Client: How does a nanobody grip a site made largely of loops, where backbone groups and charged side chains mingle with small hydrophobic patches? The target is competence protein CoiA from Clostridia.

Target sequence: MEYALTADHHRVHALDAEKGQEYYCPVCGNQVIPRQGEVNSWHFAHVTSCVDDWKYDMSEWHRNWQNRFPESTREVVIEYKGESHRADILTGGYVIEFQHSPITSTEFERRNLFYTKAGYKVTYA

Starting nanobody: QVQLVESGGGLVQAGGSLRLSCAASGFTLSRGHIAWYRQAPGKEREWVAAIFKGSGITKYADSVKGRFTISRDNAKNTVYLQMNSLKPEDTAVYYCYVLGTLEYWGQGTQVTVSA

Consultant: It has to fit those patches while replacing the hydrogen bonds that polar groups make with water. All structures and outcomes here are computed, not measured. Every mutation is in the binder, and numbering is sequential along each chain, with no antibody scheme.

Client: What about Arg31→His? This CDR1 arginine forms a salt bridge with target Glu79 and rests against Lys81 and Gly82.

Consultant: Predicted affinity increases, and this variant becomes the current lead. His31 keeps those neighbours and hydrogen-bonds to target Glu79 and the Gly82 backbone. A compact polar ring may fit this turn better than a long, flexible cation.

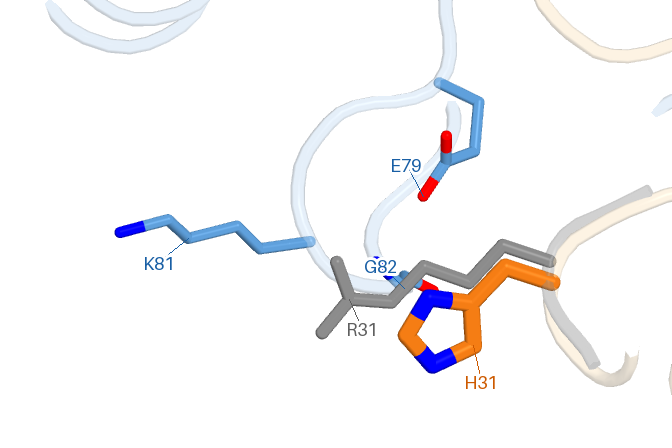
Arg31→His beside target Glu79, Lys81 and Gly82, with the old side chain gray, the new one orange and target residues blue. Throughout, dashed lines are the polar contacts of just the one model drawn; the discussion ignores those that don't recur across predictions.

Client: And Thr101→Phe in CDR3? Threonine touches target Ile78 and hydrogen-bonds to the Glu79 backbone.

Consultant: The calculation strongly disfavors it. No reliable binding arrangement emerges, but the ring is plausibly too bulky, and it has no hydroxyl to offer the backbone.

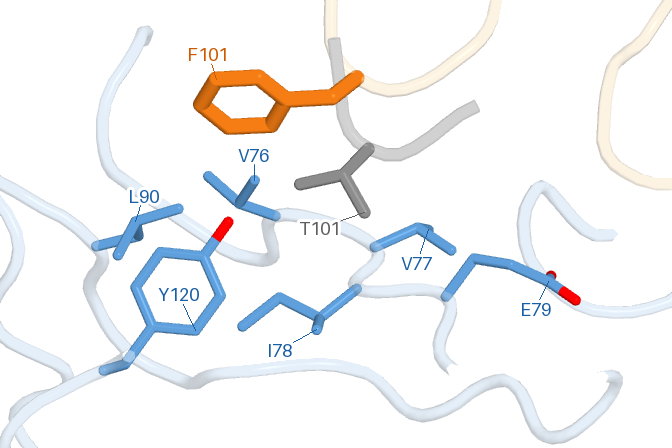
Thr101→Phe near target Val77, Ile78, Glu79 and Tyr120.

Client: Ile57→Tyr + Lys59→Phe? In CDR2, Ile57 leans on target Tyr24, while Lys59 hydrogen-bonds to that tyrosine, touches target Ala7 and pairs with Glu22.

Consultant: Predicted affinity decreases sharply, and the binder's placement becomes uncertain. Losing the salt bridge is a likely cost, though crowding by either ring could also matter.

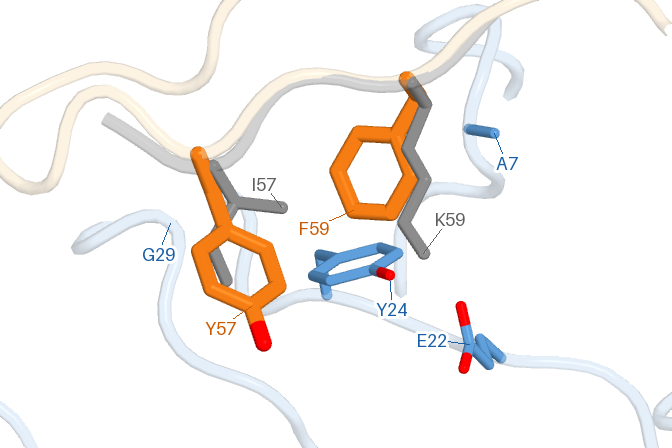
Ile57→Tyr + Lys59→Phe overlaid on the earlier pose, near target Ala7, Glu22 and Tyr24.

Client: How about Phe52→Met + Tyr97→Asn? Phe52 sits among target Leu5, Ala7, His9, Tyr24 and Gly29, and binder Tyr97 also meets His9.

Consultant: The pair is expected to hurt badly. There is no dependable structure to inspect. Removing both rings probably strips away packing, but their shares cannot be separated.

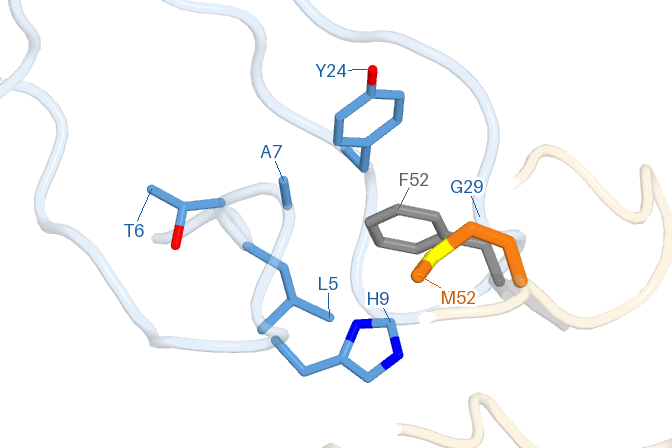
Phe52→Met overlaid on the earlier pose, among target Leu5, Ala7, His9 and Tyr24.

Client: What if that same ring is replaced on its own, by Phe52→Lys?

Consultant: The modelled interaction gets much weaker, with no clear docking position. Lysine would presumably bury a charge where a flat, nonpolar surface fits.

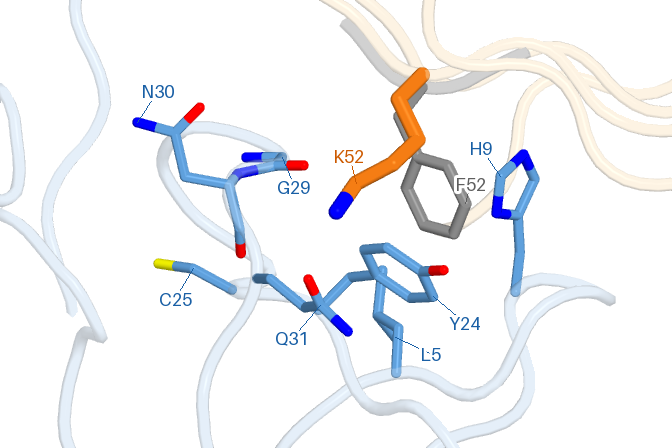
Phe52→Lys overlaid on the earlier pose, near target Leu5, His9, Tyr24 and Gly29.

Client: Ala35→Val? This CDR1 alanine only grazes target His9.

Consultant: It is expected to reduce affinity greatly, and the complex cannot be modelled with confidence. So faint a contact does not explain that; perhaps valine crowds the nanobody's own structure.

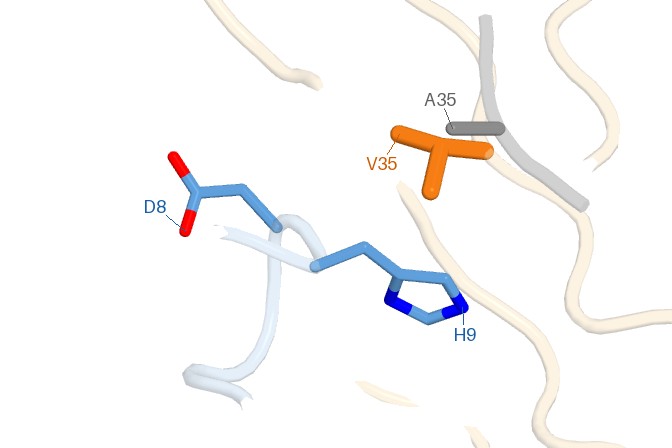
Ala35→Val near target Asp8 and His9.

Client: What does Gly54→Asp do? The CDR2 glycine just brushes target Cys28.

Consultant: It is favored by the calculation and joins the current lead. Asp54 makes a backbone-to-backbone hydrogen bond with target Cys28 and nestles against Cys28 and Val51. Binder Lys59 regains packing on target Tyr24, while binder Lys53 loses target Val27 and Ser84. The closer fit to the loop may matter more than the charge, since no salt bridge appears.

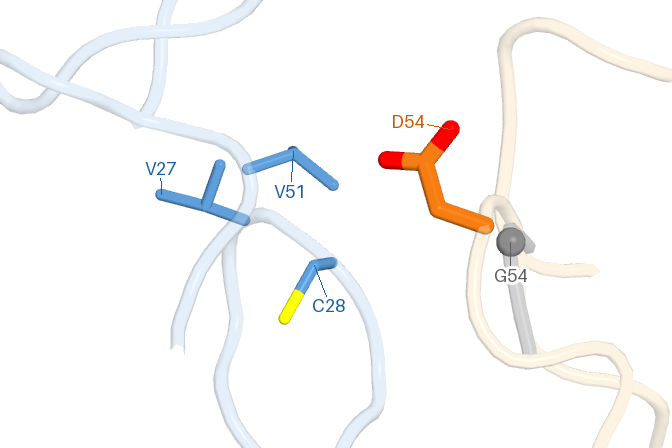
Gly54→Asp beside target Val27, Cys28 and Val51.

Client: Asp54→Lys + Tyr97→Glu? That changes the aspartate on target Cys28 and Val51, and the CDR3 ring on target His9.

Consultant: Predicted affinity decreases. Lys54 keeps the packing but trades the Cys28 hydrogen bond for one to the target's Gly82 backbone. Glu97 hydrogen-bonds to His9, yet binder Ile34 and Ala50 lose their contacts with it. Either rearrangement could be responsible.

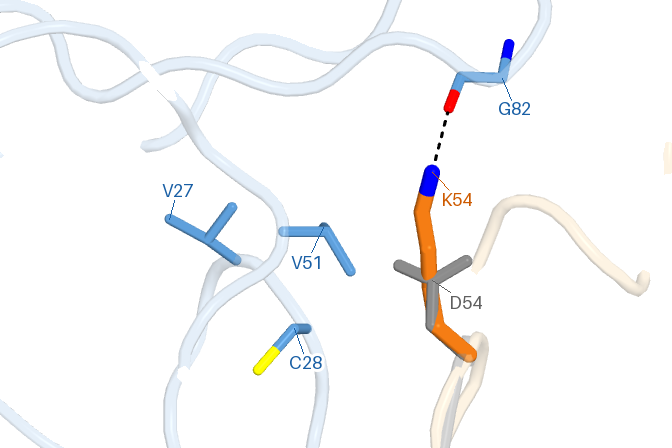
Asp54→Lys near target Cys28, Val51 and Gly82.

Client: And Leu99→Pro, where the CDR3 leucine lies against target Leu5?

Consultant: This is heavily disfavored by the calculation, which settles on no trustworthy pose. Proline shortens the hydrophobic reach and may also distort the loop.

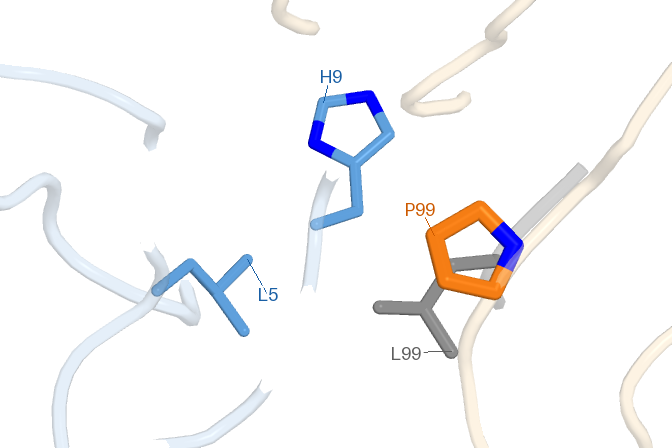
Leu99→Pro overlaid on the earlier pose, near target Leu5 and His9.

Client: Ser55→Ile? This CDR2 serine hydrogen-bonds to the backbone of target Cys28 and Gly29, and touches Gly29 and Asn30.

Consultant: Predicted affinity falls steeply, leaving the geometry unresolved. A branched hydrocarbon probably cannot stand in for a small hydroxyl so close to the target backbone.

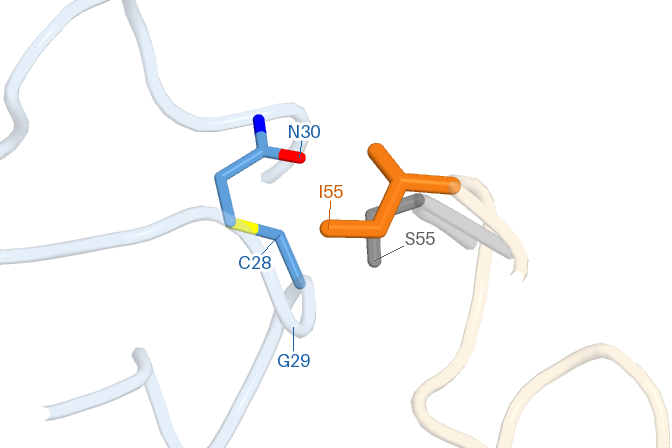
Ser55→Ile against target Cys28, Gly29 and Asn30.

Client: What of His31→Met + Leu99→Asn? The histidine hydrogen-bonds to target Glu79 and Gly82, and the leucine covers target Leu5.

Consultant: The modelled interaction gets far weaker. Met31 still touches Glu79 and Gly82 but bonds to neither, and Asn99 gives up Leu5 for a hydrogen bond to the target's His9 backbone. Each position seems to receive unsuitable chemistry, though either could dominate.

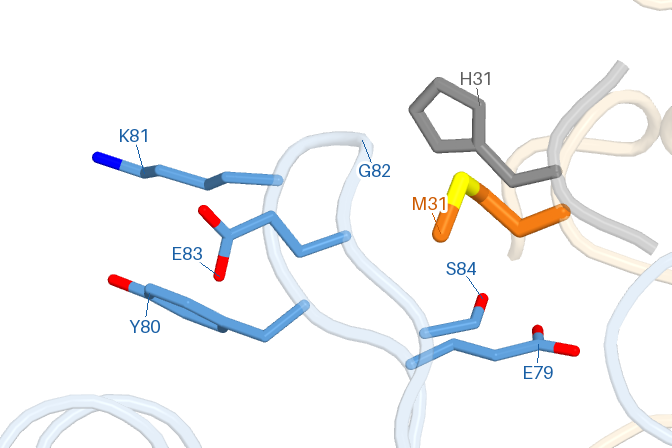
His31→Met near target Glu79, Lys81 and Gly82.

Client: Ile34→His? This CDR1 residue hydrogen-bonds to target His9 through its own backbone.

Consultant: Predicted affinity is essentially unchanged, so the current lead keeps isoleucine. His34 makes the same bond, which likely depends little on the side chain.

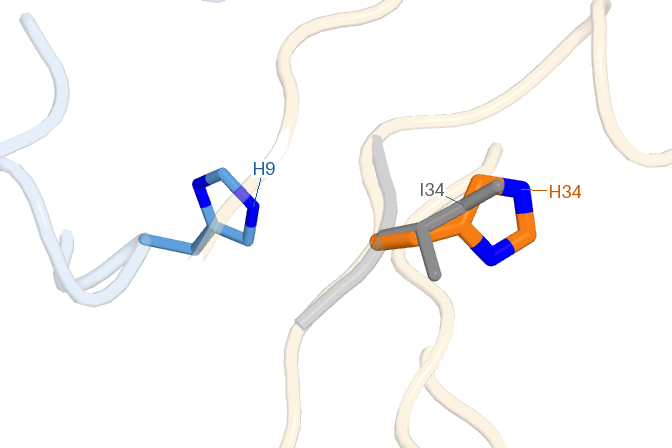
Ile34→His beside target His9.

Client: Phe27→Arg + Thr101→Val? Phe27 in CDR1 hardly reaches target Glu79, while Thr101 bonds to that residue's backbone and touches target Ile78.

Consultant: Together they are expected to hurt a great deal. Arg27 gains a salt bridge with Glu79, and Val101 keeps the Ile78 contact but loses the hydrogen bond. Valine and phenylalanine both lack threonine's hydroxyl, which makes that loss a suspect, although Arg27 may carry its own cost.

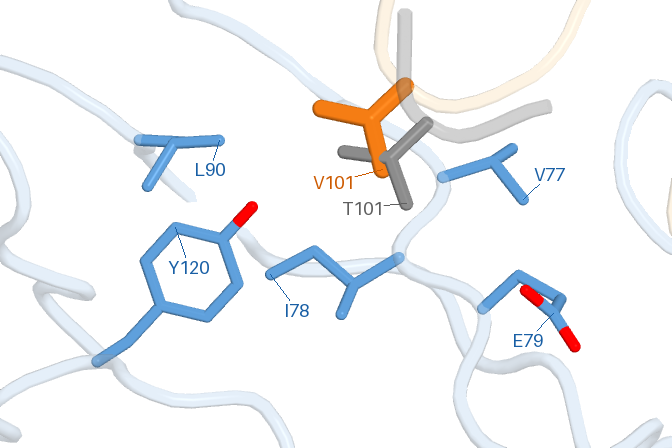
Thr101→Val near target Val77, Ile78 and Glu79.

Client: How does Ile51→Leu fare? This CDR2 residue has only marginal contact with target His9.

Consultant: The calculation rates it about the same, and it is not carried forward. Leu51 stays just as peripheral, so the target probably sees little difference.

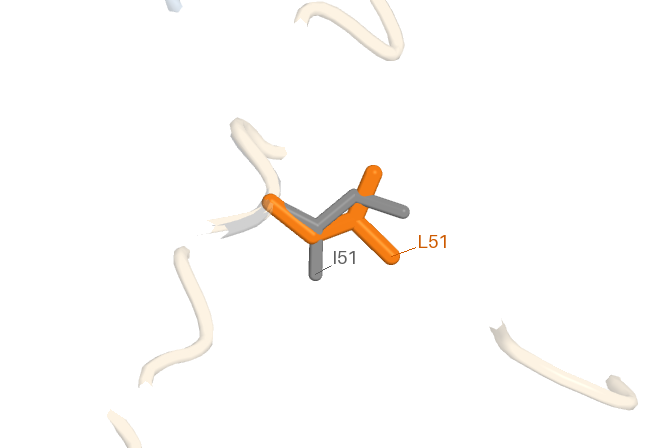
Ile51→Leu, with no target residue close enough to be drawn.

Client: Ala50→Thr + Gly100→Ala? Ala50 in CDR2 rests on target His9, and Gly100 in CDR3 skims target Val77.

Consultant: The pair is expected to enhance affinity, and both enter the current lead. Thr50 keeps the His9 contact and hydrogen-bonds to the target's Ala7 backbone, as binder Trp47 now does too. Ala100 only lightly meets target Val77 and Glu79. Binder Leu99 gains contact with His9, while binder His33 and Ile34 lose theirs. The new bonds may help, or alanine may stiffen CDR3; neither mutation is tested alone.

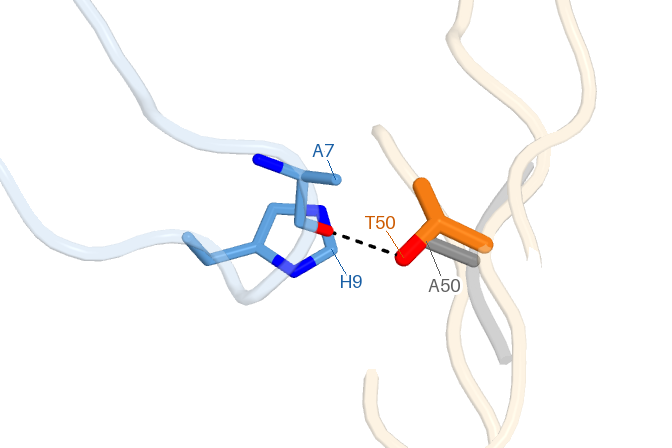
Ala50→Thr beside target Ala7 and His9.

Client: And Ile57→Leu, at the contact with target Tyr24?

Consultant: The modelled interaction holds about steady, and isoleucine stays. Leu57 meets the same ring, suggesting that either aliphatic shape serves.

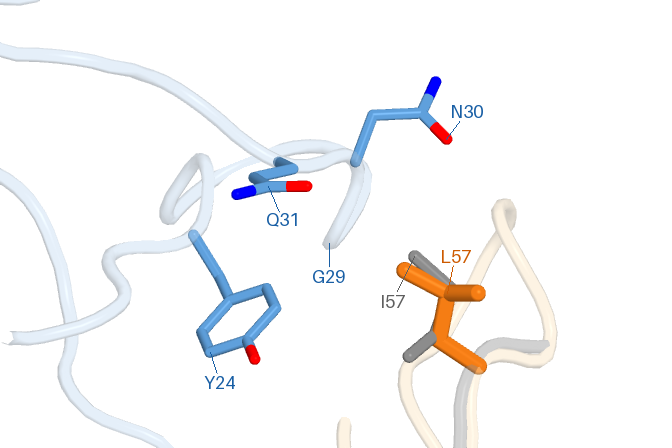
Ile57→Leu near target Tyr24, Gly29, Asn30 and Gln31.

Client: Which design comes out best overall?

Consultant: The one carrying Arg31→His + Ala50→Thr + Gly54→Asp + Gly100→Ala. The calculation favors it far above the start and models its interface confidently.

Final sequence: QVQLVESGGGLVQAGGSLRLSCAASGFTLSHGHIAWYRQAPGKEREWVATIFKDSGITKYADSVKGRFTISRDNAKNTVYLQMNSLKPEDTAVYYCYVLATLEYWGQGTQVTVSA

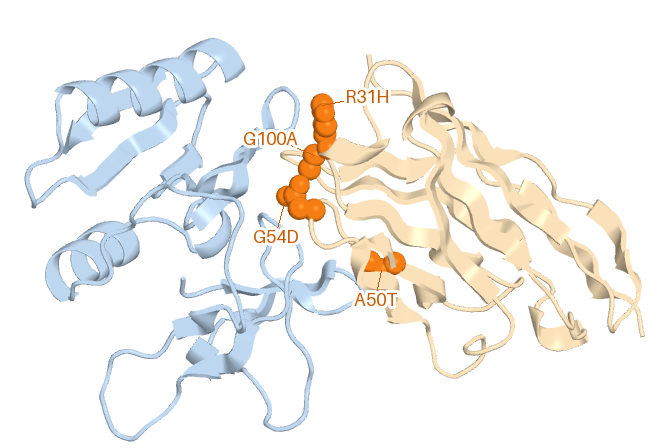
The whole final complex, with the target pale blue, the binder pale orange and side chains that differ from the start as orange spheres.

Client: So what does this target want from a binder?

Consultant: The predictions favor compact polar residues that hydrogen-bond to its backbone: binder His31 to target Gly82, Thr50 to Ala7, Asp54 and Ser55 to the Cys28–Gly29 loop, and Thr101 to Glu79. Between them, they favor keeping the binder's nonpolar contacts: aromatic Phe52 and isoleucine or leucine at 57 on target Tyr24, and Leu99 on target Leu5 and His9. Binder Tyr97 on His9 and the salt bridge from binder Lys59 to target Glu22 also look worth keeping, although, as with Thr50, the evidence comes from paired mutations.

Binder positions 34 and 51 tolerate the replacements tried. The predictions argue against added hydrophobic bulk at 35, 55 or 101, lysine at 52 and proline at 99. A new salt bridge or hydrogen bond need not raise predicted affinity when existing contacts are lost along the way.